The target was a DUF3791 domain-containing protein from Prevotellaceae.

Target sequence (residues cited without a prefix): MSKQVMDRIEYLVLLVAEFAAHNRVSEAKAYRYLNQYGALALCDKHYNVMHTLSVEENIQTLREYCQRRGGNL

Starting antibody Fv (heavy chain H: and light chain L:, each numbered sequentially): VH: QVQLKQSGPGLVQPGGSLSITCTVSGFSLTRNEVHWVRQSPGKGLEWLGVIYVTGGTRYNTPFTSRLSINKDNSKSQVFFKMNSLQSNDTAIYYCARDDFDDPDVFDYWGQGTLVTVSA VL: DIQMTQSPVILSVSPGERVSFSCRASQSVIFFLHWYQQRTNGSPRLLIKYADELESGIPSRFSGSGSGTDFTLSINSVESEDIADYYCQQVFTAHLTFGAGTKLELK

All structures and binding effects described here were computed, and none was measured.

Design 1 made the change L:I30P in CDR-L1 and was predicted to bind worse than the starting antibody. Proline still lay against Leu53, as isoleucine had. L:Ser28 gained a hydrogen bond to Glu57, while H:Tyr52 lost contact with Gly70. These shifts did not clearly explain the result, though proline may have constrained the loop awkwardly.

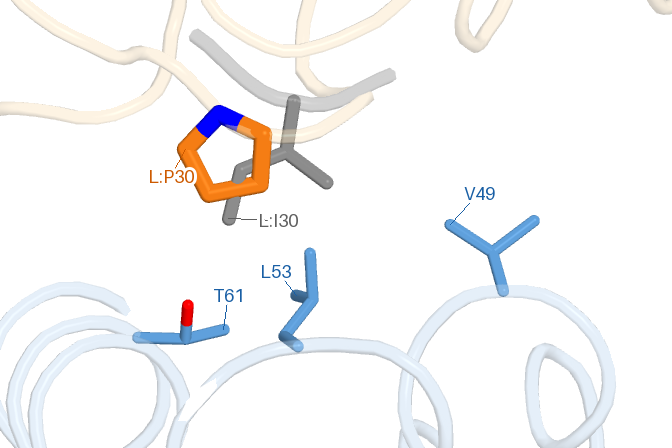
L:I30P near Val49, Leu53 and Thr61, with the old side chain in gray, the new one in orange and target residues in blue. In every panel, a dashed line is a polar contact in that particular model; the text follows the consensus of the predictions, so the two can differ.

Design 2, L:F92Y in CDR-L3, was computed to be favorable and became the running best. Phenylalanine had rested against Gln60 and Thr61. Tyrosine gave up the Gln60 contact but stayed against Thr61 and added a hydrogen bond to it, keeping the backbone hydrogen bond to Arg68. A ring with a hydroxyl apparently suited threonine, which offers both a methyl group and a polar partner.

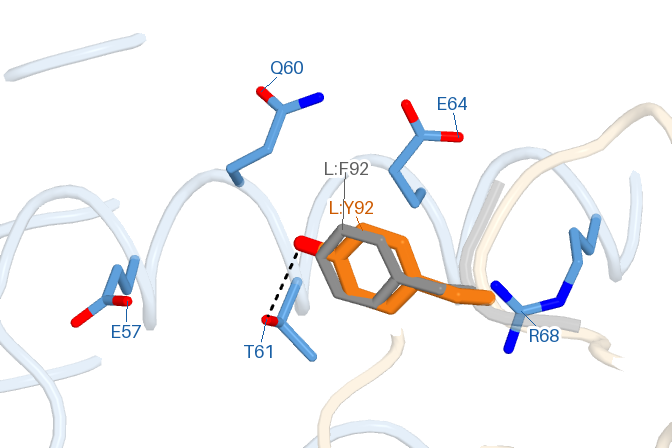
L:F92Y with Gln60, Thr61, Glu64 and Arg68.

With L:I30Y/L:Y92R in design 3, the modelled interface deteriorated sharply. L:Tyr30 kept the Leu53 contact and hydrogen-bonded to Glu57. L:Arg92 formed a salt bridge with Glu64 but lost the hold on Thr61, and L:Lys49 ended up near the like-charged Lys45. The new polar contacts may not have offset these costs, although neither change was tested alone.

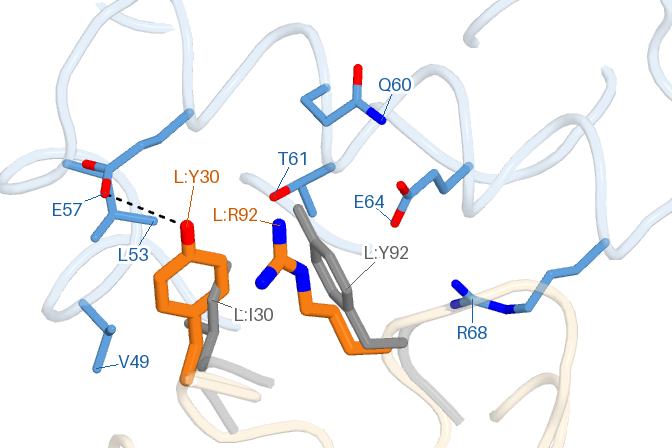
L:I30Y/L:Y92R with Leu53, Glu57, Thr61 and Glu64.

Design 4, H:E33L/H:Y52W, was predicted to improve binding and became the running best. In CDR-H1, a salt bridge to Arg69 gave way to nonpolar contact between leucine and the same arginine. In CDR-H2, tryptophan preserved tyrosine's hydrogen bond to the Arg68 backbone and its contacts with Arg69 and Gly70. H:Phe100 now met Tyr37 and L:Ala94 met Arg68, while H:Asp102 lost its salt bridge to Lys45. Arginine has a hydrocarbon stem, so more nonpolar cover may have helped, but the credit belonged to the pair.

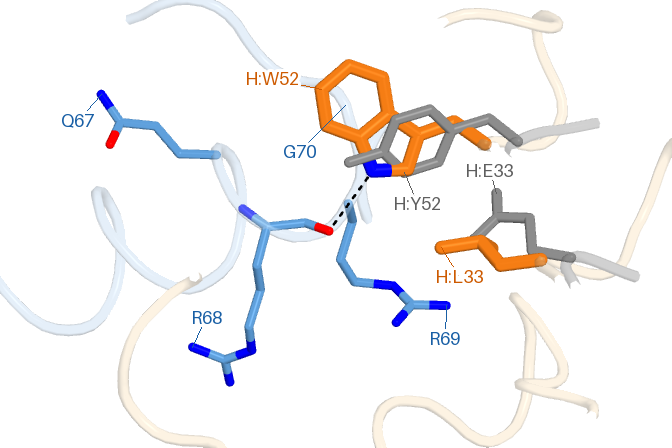
H:E33L/H:Y52W with Arg68, Arg69 and Gly70.

Design 5, L:I30S, was much less likely to bind than the running best, by the model. Isoleucine had contacted both Leu53 and Thr61, whereas serine only grazed Leu53. As the sole change, it suggested that this site needed more nonpolar bulk than a small, polar side chain could supply.

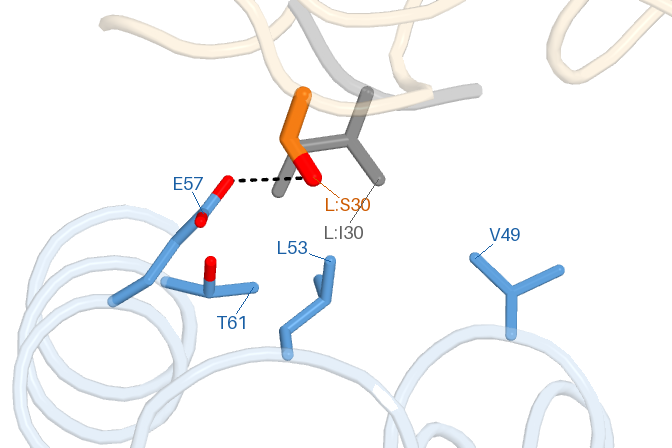
L:I30S with Val49, Leu53 and Thr61.

Design 6 combined L:I30T/L:E53Q/L:T93S and was computed to be unfavorable. L:Thr30 reached Leu53 but not Thr61, neutral L:Gln53 lost the salt bridge to Lys45, and L:Ser93 only brushed Glu64, against which threonine had rested. The L:Tyr92 hydrogen bond to Thr61 and the H:Pro103 contact with Arg69 also disappeared, although H:Asp102 regained Lys45. Several small losses probably added up.

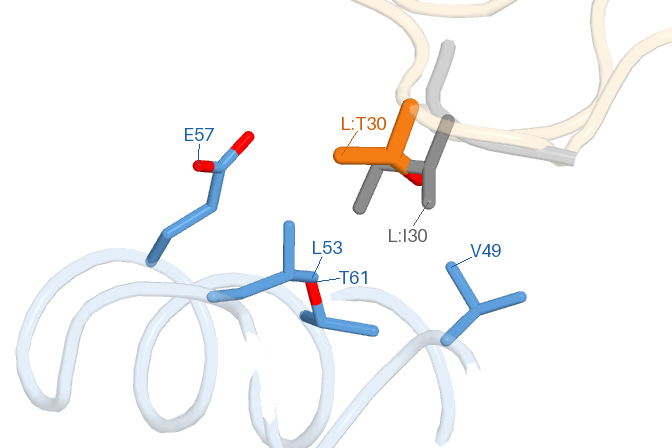
L:I30T with Val49, Leu53 and Thr61.

For design 7, H:W52F/H:D99Y, predicted binding was about the same, and the running best stood. H:Phe52 lay along Arg68, Arg69 and Gly70 without tryptophan's hydrogen bond. H:Tyr99 lost the backbone hydrogen bond that aspartate had made to Arg69. H:Arg58, however, gained contact with Gln67 and a hydrogen bond to its backbone. That gain, together with the retained aromatic ring, may have balanced the losses.

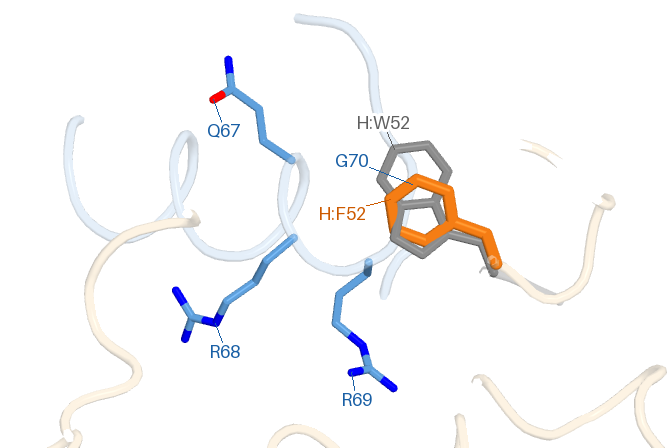
H:W52F with Gln67, Arg68, Arg69 and Gly70.

Design 8, H:D104N/L:I30V/L:F31I, was predicted to impair binding severely. In CDR-H3, H:Asp104 had formed salt bridges with Arg68 and Arg69; asparagine hydrogen-bonded to Arg68 and touched Tyr65, but carried no charge. The smaller L:Val30 lost Thr61, and L:Ile31 kept His46 and Val49 but lost Met50. Gains elsewhere, including L:Phe32 reaching Met50, did not compensate. Either the missing charge or the reduced CDR-L1 bulk could have been responsible.

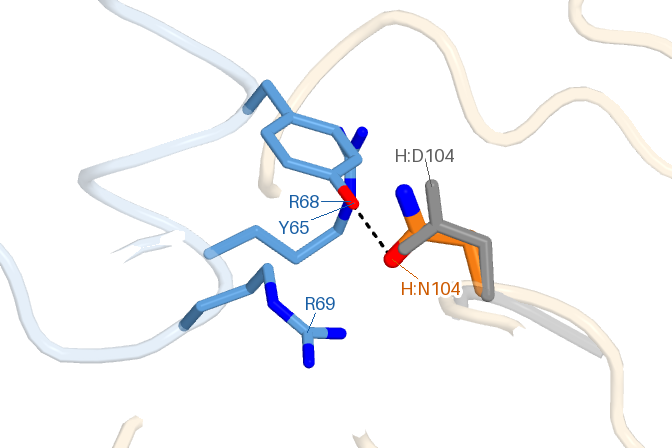
H:D104N with Tyr65, Arg68 and Arg69.

Design 9, H:D102L/H:P103G, left the modelled interface about as good as before and was not carried forward. Neither aspartate nor leucine at H:102 made lasting contact with the target. Glycine kept little of proline's contact with Tyr65 and Arg69, and L:Ala94 left Arg68. H:Phe100 gained a backbone hydrogen bond to Arg69, which may have made up the difference.

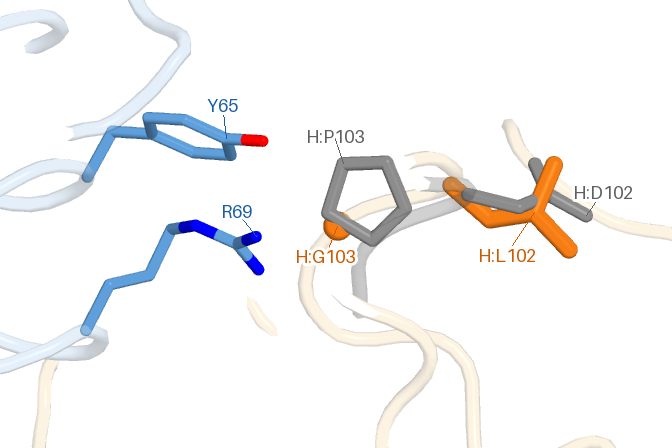
H:D102L/H:P103G with Tyr65 and Arg69.

Design 10 introduced L:Y50Q/L:V91Q and was predicted to bind worse. In CDR-L2, L:Gln50 stayed against His46 and added hydrogen bonds to it and Lys45, while L:Gln91 kept the backbone hydrogen bond to Arg68. H:Phe100 gained contact with Arg69 as H:Leu33 lost it. The contacts gave no clear explanation, though flexible polar side chains can pay more for shedding water than their hydrogen bonds return.

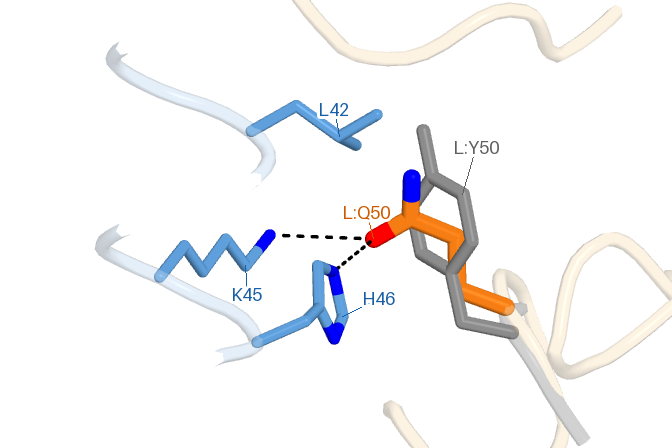
L:Y50Q with Leu42, Lys45 and His46.

The modelled interface deteriorated in design 11, H:L33N/H:D98E. H:Asn33 lost leucine's contact with Arg69, and H:Glu98 only skimmed that arginine, with which aspartate had formed a salt bridge. H:Asp104 lost its bridge to Arg69 too, and the contacts of H:Phe100 with Tyr37 and L:Ala94 with Arg68 lapsed. H:Asp102 recovered Lys45, but the weaker hold on Arg69 probably mattered more.

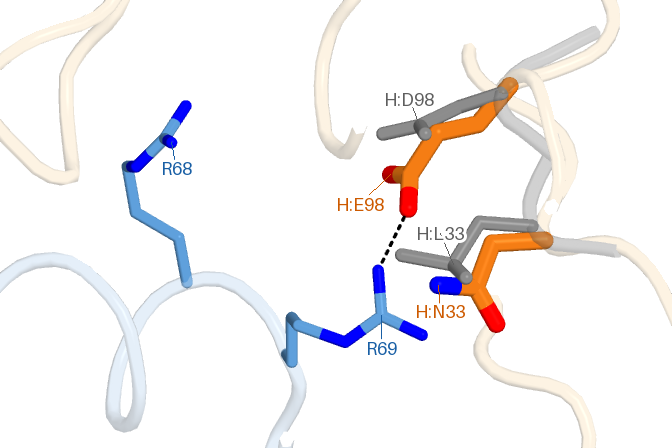
H:L33N/H:D98E with Arg68 and Arg69.

Design 12, H:W52Q/H:P103W/L:V91W, was computed to be strongly unfavorable. H:Gln52 lost tryptophan's hydrogen bond and retained only glancing contact around Arg68 and Gly70. H:Trp103 met Gly38 and Tyr65 but no longer Arg69. L:Trp91 lay against Arg68 without the backbone hydrogen bond, and L:Ala94 lost that arginine. Removing one ring and inserting bulky ones elsewhere plausibly disturbed the fit around both arginines.

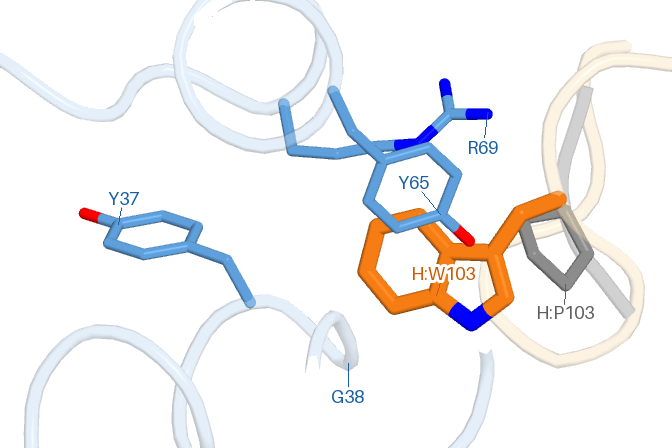
H:P103W with Tyr37, Gly38, Tyr65 and Arg69.

By the model, design 13, L:F31W/L:F32L/L:Y92F, was far less likely to bind. L:Trp31 kept phenylalanine's contacts, reached Leu53 and hydrogen-bonded to His46. However, L:Phe32 had contacted Leu42, Thr61 and Arg68, and leucine merely brushed Thr61. L:Phe92 gave up the hydrogen bond to Thr61, undoing the change from design 2, and L:Glu53 lost Lys45, among other shifts. The losses around Thr61 probably contributed, leaving tryptophan's own effect unknown.

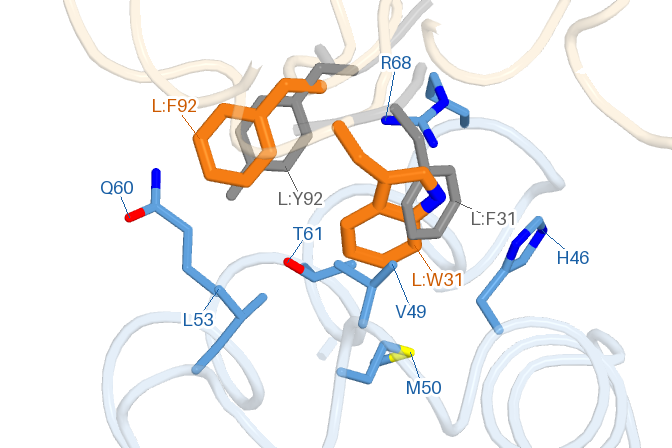
L:F31W/L:Y92F with His46, Val49, Met50, Leu53 and Thr61.

Design 14, H:V34I/H:D98E/L:V91S, was predicted to bind better and became the running best. Neither residue at H:34 made stable target contact, and L:Ser91 kept valine's backbone hydrogen bond to Arg68. H:Glu98 maintained the salt bridge to Arg69, unlike in design 11, so its effect seemed to depend on its surroundings. H:Phe100 settled against Arg69 and bonded to it through the backbone, while H:Leu33 and H:Asp104 let go of it. H:Phe100 had done likewise in design 10, so this alone did not explain the gain, and no single change could be credited.

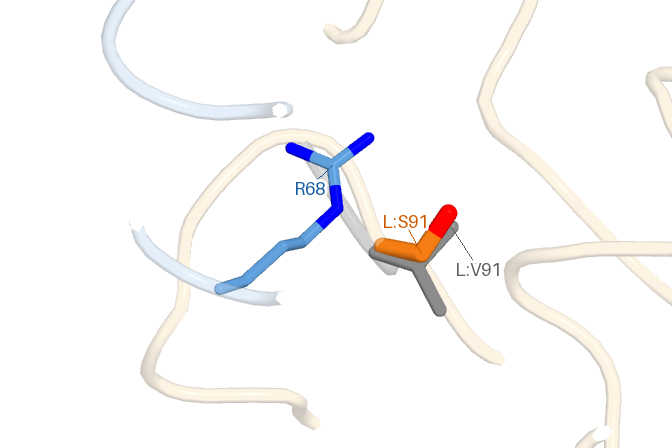
L:V91S with Arg68.

Design 15, L:I30V/L:Y92I, was predicted to impair binding relative to that new running best. L:Val30 still met Leu53. L:Ile92 kept the backbone hydrogen bond to Arg68 but lost both the close fit against Thr61 and the hydrogen bond to it. That loss was the likelier cause, though a cost from valine could not be excluded.

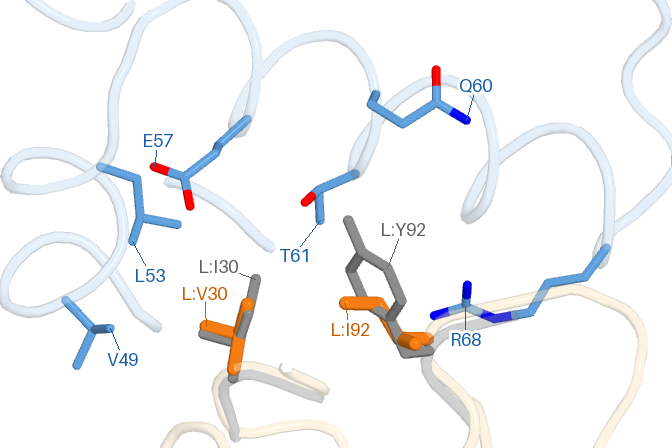
L:I30V/L:Y92I with Leu53, Thr61 and Arg68.

The overall best was design 14, carrying H:E33L/H:V34I/H:Y52W/H:D98E/L:V91S/L:F92Y. It was predicted to bind far better than the starting antibody, and its interface was modelled with confidence.

Final sequences: VH: QVQLKQSGPGLVQPGGSLSITCTVSGFSLTRNLIHWVRQSPGKGLEWLGVIWVTGGTRYNTPFTSRLSINKDNSKSQVFFKMNSLQSNDTAIYYCAREDFDDPDVFDYWGQGTLVTVSA VL: DIQMTQSPVILSVSPGERVSFSCRASQSVIFFLHWYQQRTNGSPRLLIKYADELESGIPSRFSGSGSGTDFTLSINSVESEDIADYYCQQSYTAHLTFGAGTKLELK

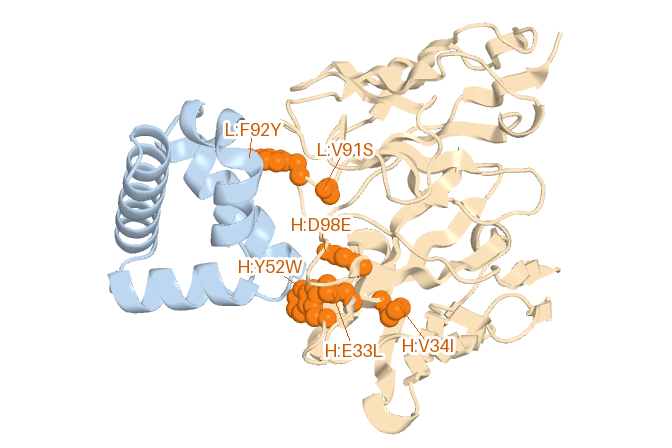
The whole final complex, with the target in pale blue, the binder in pale orange and side chains that differ from the start as orange spheres.

The predictions favored a binder that surrounded Arg68 and Arg69 with both acidic and aromatic side chains. H:Glu98 paired with Arg69 and H:Asp104 with Arg68. An aromatic residue at H:52, tryptophan in the best design, covered these arginines and Gly70, while H:Phe100 lay against Tyr37 and Arg69. L:91 and L:92 held Arg68 through their backbones, and small side chains at L:91 accompanied the better outcomes.

On the light chain, the clearest preferences were tyrosine at L:92, both touching and hydrogen-bonding to Thr61, and a sizeable nonpolar side chain at L:30 against Leu53, where no design that replaced isoleucine did as well. Evidence from combined changes also favored keeping L:Phe31 against His46, Val49 and Met50, L:Phe32 against Leu42 and Thr61, L:Tyr50 against His46, and an acid at L:53 facing Lys45. H:102 and H:103 tolerated leucine and glycine together.

The predictions argued against serine or proline at L:30 and, less directly, against neutralizing H:Asp104, placing tryptophan at H:103 and L:91, or giving up aromatic contacts for extra hydrogen bonds or salt bridges.